Antibody Fv design against a bacterial repeat domain

Target, from a Verrucomicrobiota bacterium's bacterial repeat domain-containing protein: MWLNWSDSGAISHTVAPTTNKTYTATFKTQYHLTMTHGTGGTVSPMSGWKNGGTAISISAMPASGFSFTNWNGSGTGSYSGSNNPASITMGGPITETATFTHN

Starting Fv: VH: EVKLEESGGGLVQAGGSMKLSCVASGFTFSVKKMNWVRQSPEKGLEWVAEILDQNQNYATHYAESVKGRFSISRDDSRSTVYLQMNNLRAEDTGIYYCTRHEYDGSKMKYYWGQGTSVTVSS VL: DIVLTQSPASLAVSPGQRATISCRPSESLDGGFFYYLNWFQQKPGQPPKLLIYAASKLESGVPARFTGSGSGTDFSLNIHPMEEDDIAMYFCQQTQYAPYTFGGGTKLEIK

In silico complex, binder last:
Amino acid sequence: MWLNWSDSGAISHTVAPTTNKTYTATFKTQYHLTMTHGTGGTVSPMSGWKNGGTAISISAMPASGFSFTNWNGSGTGSYSGSNNPASITMGGPITETATFTHN
Amino acid sequence: EVKLEESGGGLVQAGGSMKLSCVASGFTFSVKKMNWVRQSPEKGLEWVAEILDQNQNYATHYAESVKGRFSISRDDSRSTVYLQMNNLRAEDTGIYYCTRHEYDGSKMKYYWGQGTSVTVSS
Amino acid sequence: DIVLTQSPASLAVSPGQRATISCRPSESLDGGFFYYLNWFQQKPGQPPKLLIYAASKLESGVPARFTGSGSGTDFSLNIHPMEEDDIAMYFCQQTQYAPYTFGGGTKLEIK
Repeated sequence: MWLNWSDSGAISHTVAPTTNKTYTATFKTQYHLTMTHGTGGTVSPMSGWKNGGTAISISAMPASGFSFTNWNGSGTGSYSGSNNPASITMGGPITETATFTHN
Repeated sequence: EVKLEESGGGLVQAGGSMKLSCVASGFTFSVKKMNWVRQSPEKGLEWVAEILDQNQNYATHYAESVKGRFSISRDDSRSTVYLQMNNLRAEDTGIYYCTRHEYDGSKMKYYWGQGTSVTVSS
Repeated sequence: DIVLTQSPASLAVSPGQRATISCRPSESLDGGFFYYLNWFQQKPGQPPKLLIYAASKLESGVPARFTGSGSGTDFSLNIHPMEEDDIAMYFCQQTQYAPYTFGGGTKLEIK
């Protein structure tokens, strides 16, 4: 089984054409989510490939003595602002960075 | 004190329409996403829809079982979220809850209304 | 969709003893620094009430006899010691990916 995980790609399913049957290919696009954070906390979920069009909850967890400040997002469907959790929708490659400040 | 109060339920025939409302108080409504969750004896708890706040352009997401038939909306000036339900089916019968969840620092807060009952007769 | 398989469907426990309820997601939940896995208690005629969030964190006002644990595809709710006030339905929920699915529920009774 061959799979394509590019920005423009879709999941390709190759079948052996040994009959006169009609074969229908179904494509499923994935985009990469990059999750990063500054000093003073961590983020969830982990970075990785996500199905296109998927709504994903992102969260920042401040360490003791810190407060969450904001997300700085880039890419189609990203979020920038102070919501926590926030929702993103995978419309392309997304990077989300959480910032924290010391109390 | 956070309060979520649903209304608009009742008896409706299959194929019919109904609009539910949820009036919120005790928090800044315009900056919070809102959800509908339903409960029936046969299917248990089932998330139905969400609507995000203005900062996320009021984006909506739906459970597959209601996509194309239900529409979630909100009026921030009235602190109200709505669920327009069209082409209703017997399997849509249940108690419909308005819900909100958020992290407040490192703590989760999850709020439920008391629910409004929807019965779809055949 | 992430299916949450909850077991058992029904459980009877003597007062003072331990009740254990399992929740198994069909896909591993992301295991960053916490999991988007919640536990709810529901009594008749009432909406669900949050007990545990992030798999193991106790909600404010919930007694310490409730504990949550687990990771990935295997989570549990533990009640010890069991009290009569704990008779209820219990549900797990994941909130990582829409749709935010629930487990089928566990009815907890006094033995």

The site spanned target strands around Ala55 to Met61 and Ser87, and loops around Pro45 and Tyr79 to Pro85. The light chain (LC) hydrogen bonded along Ala55, Ser57 and Ser59, while the heavy chain (HC) mainly covered Tyr79 to Thr89. Antibody residues carry HC or LC, unprefixed residues are the target's, and numbering is sequential along each chain. All complexes were modeled, and the binding outcomes drawn from them are predictions, not measurements.

The first variant, HC Y103Q, replaced a CDR-H3 tyrosine that lay against Asn84 and Pro85 and shared a backbone hydrogen bond with Asn84. It was predicted to weaken binding greatly. No reliable pose emerged, suggesting that the ring helped seat this loop.

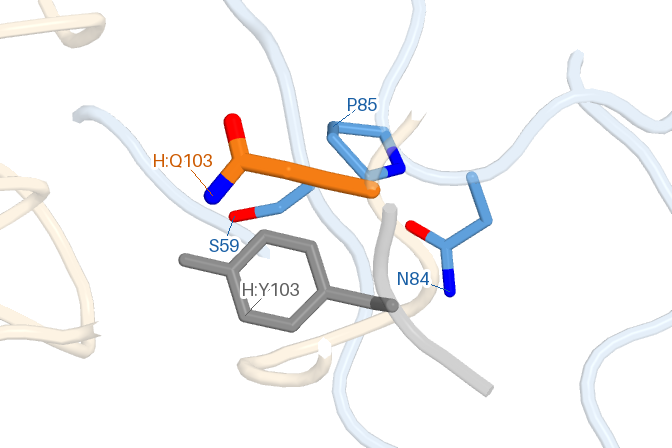
HC Y103Q near Ser59, Asn84 and Pro85, with the old side chain gray, the new one orange and target residues blue. Each close-up shows one of several predicted models, with close polar atoms joined by dashes; a bond that most other predictions lack is treated as absent in the text.

In CDR-H2, HC Q56F changed a glutamine that touched Tyr79 and hydrogen bonded to the Ser87 backbone. The predicted loss was large. The complex could not be modeled with confidence; a rigid, nonpolar ring may fit poorly beside that backbone.

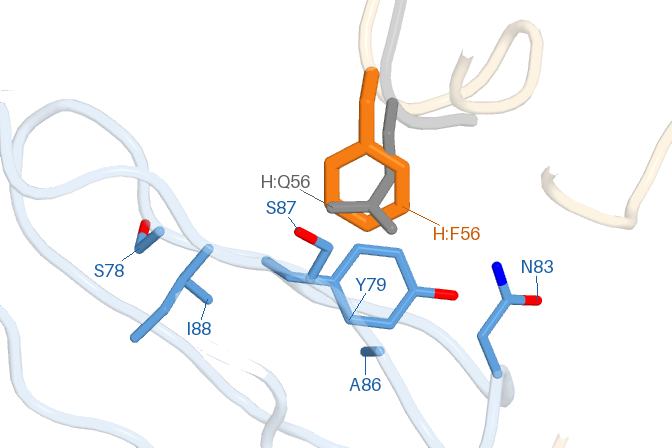
HC Q56F overlaid on the starting pose, near Tyr79 and Ser87.

LC Y100R altered a CDR-L3 tyrosine that only grazed Ser57. It was expected to hurt badly, and the Fv's placement became uncertain. So faint a contact did not explain the result.

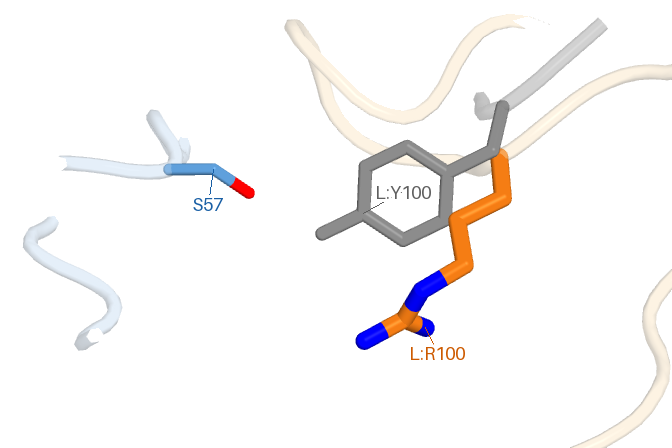
LC Y100R beside Ser57.

HC Y103R put arginine in place of the ring resting on Asn84 and Pro85. This was predicted to be very damaging, with no dependable pose. Like glutamine, flexible arginine probably could not reproduce aromatic packing against proline.

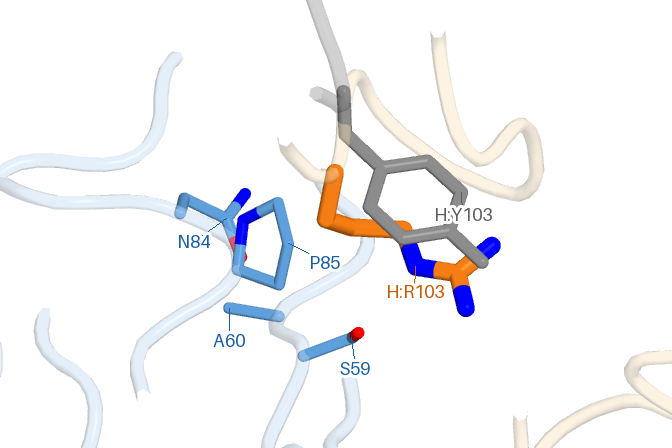
HC Y103R overlaid on the starting pose, near Asn84 and Pro85.

LC G31R and LC Y97P came together. The glycine had brushed Met46, while the tyrosine had touched Ile56 and hydrogen bonded to Lys50. The pair was predicted to be harmful and left the pose unresolved. Proline may have distorted CDR-L3 where its backbone met the target's, though neither mutation was tested alone.

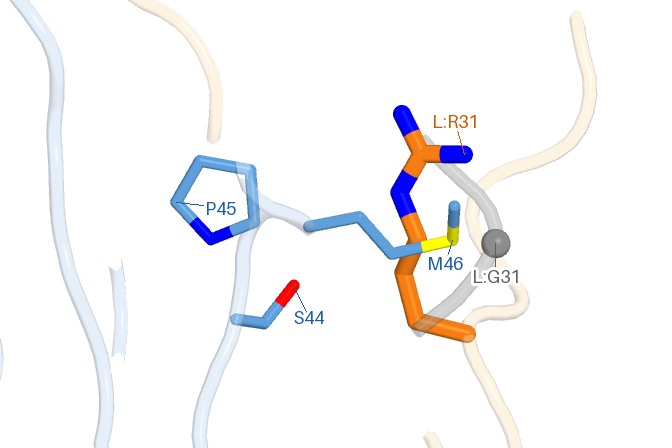
LC G31R near Ser44, Pro45 and Met46.

The next variant combined HC Q56N, LC G32W and LC Y97S. The old residues had, respectively, contacted Tyr79 and Ser87, grazed Met46, and contacted Lys50 and Ile56. The combination was predicted to strengthen binding and became the working design. LC Trp32 now packed against Met46, while HC Asn56 kept Tyr79 and LC Ser97 kept Ile56, each without its predecessor's hydrogen bond. Covering the nonpolar methionine plausibly outweighed those losses, but the three contributions could not be separated.

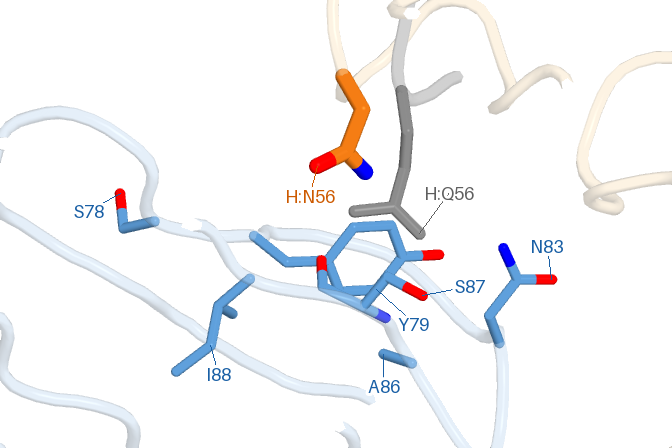
HC Q56N near Tyr79 and Ser87.

HC E102L, LC W32Y and LC Q96M changed a glutamate skimming Asn84 and Pro85, the tryptophan on Met46, and a glutamine paired with Ser57 through its backbone. Together they were expected to hurt severely. Without a trustworthy pose, the cause remained open.

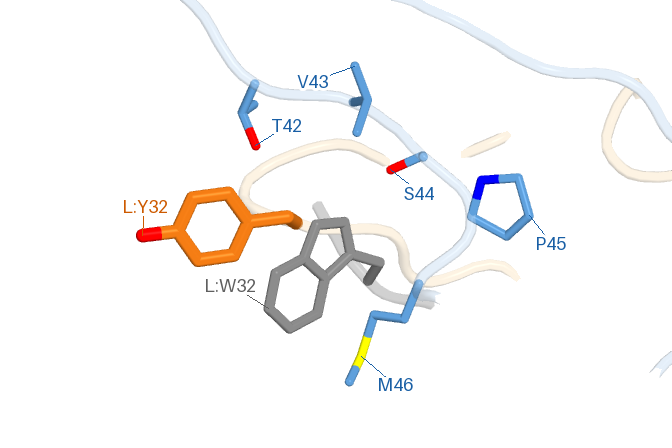
LC W32Y near Pro45 and Met46.

HC Y103Q was then combined with LC Y36T and LC S97L. HC Tyr103 had covered Asn84 and Pro85, and LC Ser97 had touched Ile56. LC Tyr36 had lain across Ser57 and Ser59, hydrogen bonding to both and to Ser44. A large predicted loss followed, with no settled pose. HC Y103Q had already fared badly alone, and threonine was probably too short to replace the bonds of LC Tyr36.

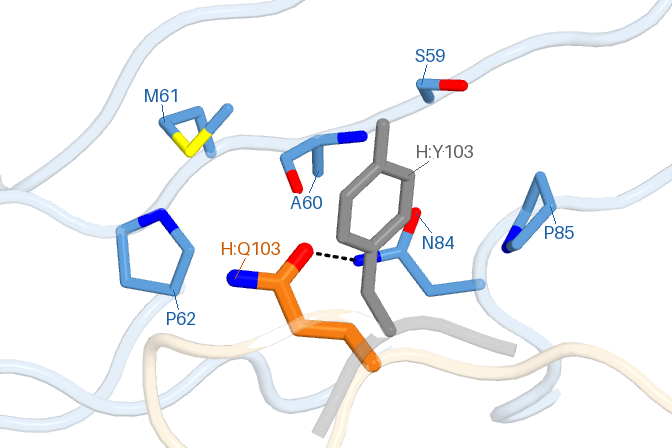
HC Y103Q near Met61, Asn84 and Pro85.

HC L52W enlarged a CDR-H2 leucine that rested on Ser87. It was predicted to be highly damaging. No convincing complex formed in the model, perhaps because the indole needed more room than this spot offered.

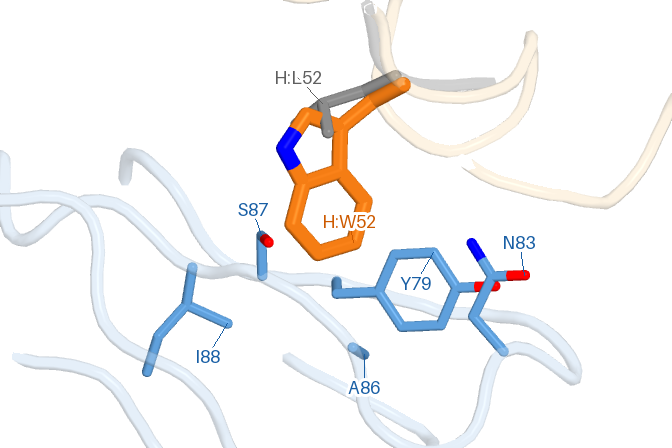
HC L52W overlaid on the working design's pose, near Asn83 and Ser87.

HC Y103S, HC G105D and LC S97G replaced the tyrosine on Asn84 and Pro85, a glycine just reaching Pro62, and the serine on Ile56. Binding was predicted to weaken sharply, and the pose was indeterminate. Losing the ring was again a likely contributor, although the added charge or flexibility could also have mattered.

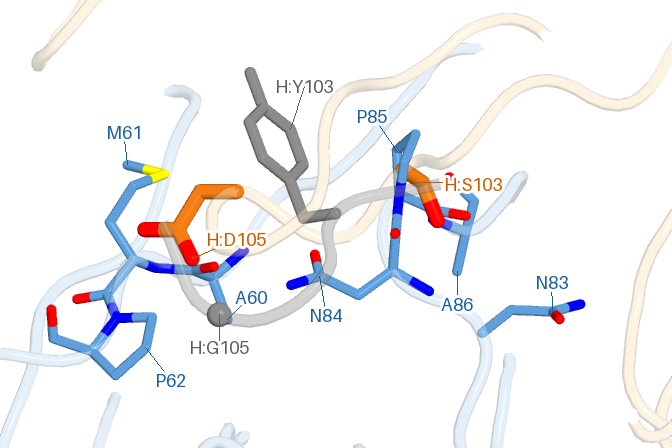
HC Y103S and HC G105D overlaid on the working design's pose, near Pro62, Asn84 and Pro85.

HC M108I changed a CDR-H3 methionine with no consistent target contact. It was predicted to be very harmful and gave no reliable pose. Contacts offered no explanation; a beta-branched side chain might have altered the loop's shape.

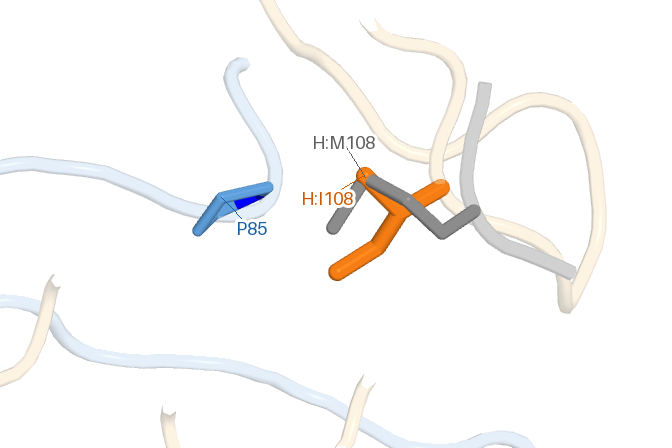
HC M108I shown with Pro85.

HC N56Q restored glutamine at the position touching Tyr79, and LC Q96E placed an acid where the backbone paired with Ser57. The pair was expected to hurt. Both contacts survived, HC Gln56 bonded to the Ser78 and Ser87 backbones, and LC Tyr36 gained packing against Ile58. These additions did not account for the loss, though partly burying the new charge may have been costly.

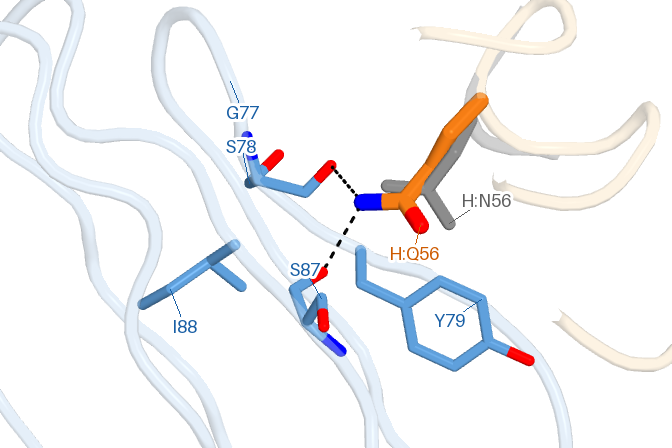
HC N56Q near Ser78, Tyr79 and Ser87.

HC E102Y and HC Y103R, made with LC S97Q, moved the CDR-H3 tyrosine one position earlier. The glutamate had only brushed Asn84 and Pro85, the tyrosine had packed against them, and the serine had touched Ile56. The predicted loss was large, with no credible pose. A neighboring ring apparently could not stand in for HC Tyr103 in this combination.

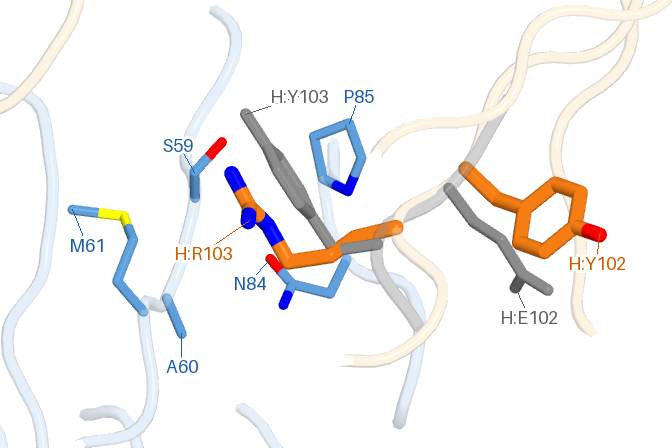
HC Y103R and HC E102Y near Asn84 and Pro85.

In CDR-L1, LC F34I replaced a phenylalanine lying on Ser44, Ser59 and Met61. It was predicted to be advantageous and joined the working design. Isoleucine kept Ser44 and Met61, while LC Trp32 gained packing against Pro45 and a backbone hydrogen bond to Ser44. HC Glu50 replaced HC Lys33 in bonding to Ser87, HC Leu52 left Ser87, and HC Asp53 lost its bond to Asn83. The smaller side chain may have let CDR-L1 settle closer to the Pro45 loop.

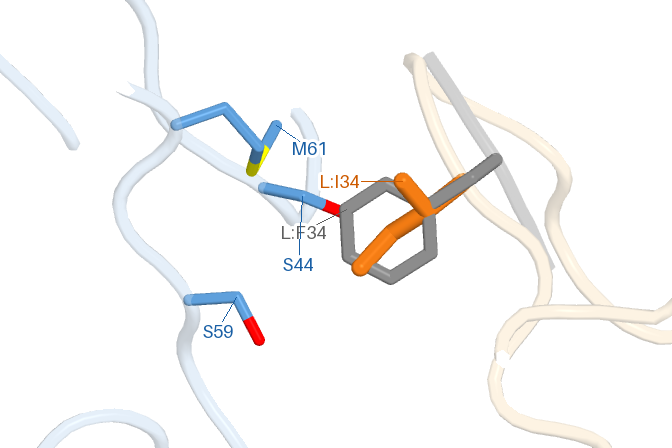
LC F34I near Ser44, Ser59 and Met61.

HC K32D, LC D30Y and LC S97G altered residues that made only glancing contacts: the lysine with Ser82 and Asn83, the aspartate with Pro45 and Met46, and the serine with Thr54 to Ile56. The set was expected to hurt greatly, and the pose was uncertain. Those contacts explained little, leaving changed charge or a looser CDR-L3 as possibilities.

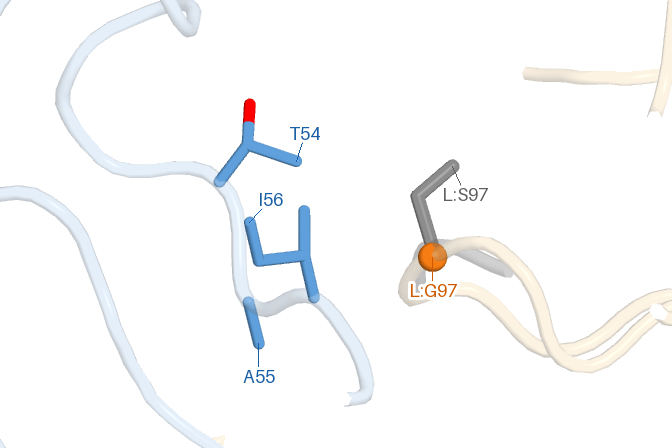
LC S97G overlaid on the working design's pose, near Thr54, Ala55 and Ile56.

LC I34F reverted the isoleucine on Ser44 and Met61, while LC A98I enlarged an alanine that touched Ala55 and paired with its backbone. This was predicted to weaken binding substantially. The pose shifted: LC Ile98 still touched Ala55 but lost the backbone bond, and LC Phe34 reached only Met61. LC Trp32 and LC Tyr36 lost bonds to Ser44, and the tryptophan left Pro45, although the HC gained contacts with Ser80 and Ser87. The bulkier LC Ile98 may have pried the backbones apart, with the reversion adding to the cost.

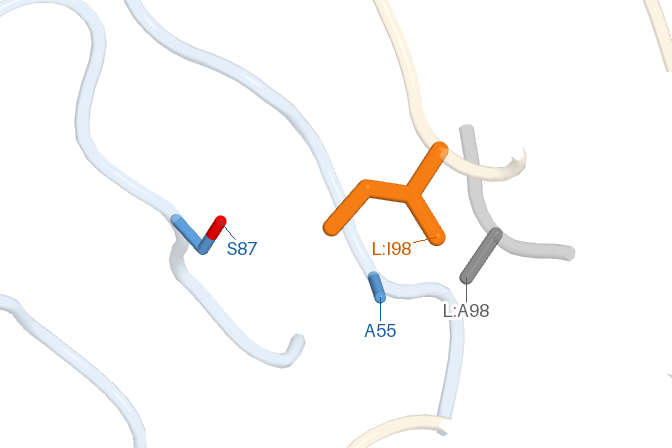
LC A98I near Ala55 and Ser87.

LC Q96Y and LC S97A changed the glutamine whose backbone paired with Ser57 and the serine skimming Thr54 to Ile56. The result was a predicted gain, and both were kept. LC Tyr96 preserved the backbone bond, packed against Pro45 and Ile56, and hydrogen bonded to Lys50, while LC Ala97 only grazed Ala55 and Ile56. LC Tyr35 gained Ser44 and Met61, as LC Phe33 left Thr42 and Met61 and LC Trp32 lost its Ser44 bond. Tyrosine's ring and hydroxyl plausibly suited a nonpolar patch edged by lysine, but its effect was not isolated.

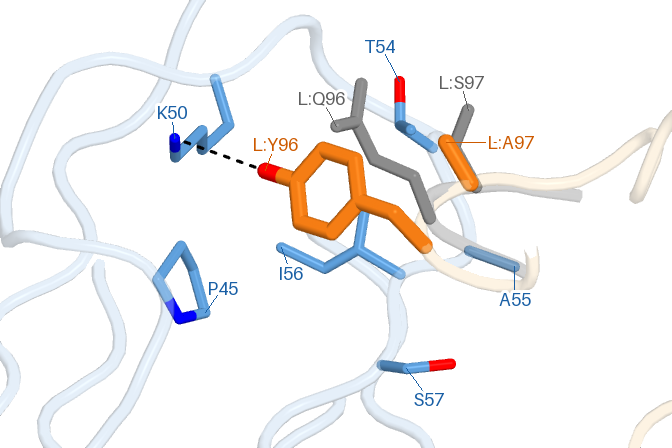
LC Q96Y and LC S97A near Pro45, Lys50, Ile56 and Ser57.

That variant was the best overall, with a confidently modeled interface and far stronger predicted binding than the start. It carried HC Q56N and LC G32W, F34I, Q96Y and Y97A.

Final Fv: VH: EVKLEESGGGLVQAGGSMKLSCVASGFTFSVKKMNWVRQSPEKGLEWVAEILDQNNNYATHYAESVKGRFSISRDDSRSTVYLQMNNLRAEDTGIYYCTRHEYDGSKMKYYWGQGTSVTVSS VL: DIVLTQSPASLAVSPGQRATISCRPSESLDGWFIYYLNWFQQKPGQPPKLLIYAASKLESGVPARFTGSGSGTDFSLNIHPMEEDDIAMYFCQQTYAAPYTFGGGTKLEIK

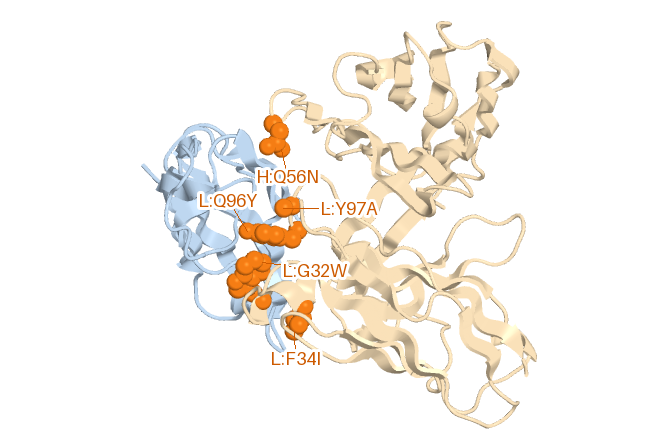
The final complex, with the target pale blue, the Fv pale orange and side chains differing from the start as orange spheres.

The predictions favored a binder that paired with the target's backbone and placed aromatic rings around that pairing. LC Tyr96 and LC Ala98 bonded to the Ser57 and Ala55 backbones, while LC Tyr36 linked Ser44, Ser57 and Ser59. HC Tyr103 on Asn84 and Pro85 was the best-supported ring, since every variant replacing it was predicted to bind much more weakly. LC Trp32 on Pro45 and Met46, and LC Tyr96 between Pro45, Ile56 and Lys50, were favored within combinations.

Elsewhere the predictions leaned toward modest size: isoleucine over phenylalanine at LC 34, leucine over tryptophan at HC 52 and, on evidence from combined mutations, polar asparagine at HC 56, serine or alanine at LC 97 and alanine at LC 98. They argued against large rings beside Ser87 and, less certainly, proline or glycine at LC 97. They also favored retaining HC Met108 and LC Tyr100, where little target contact did not mean freedom to mutate.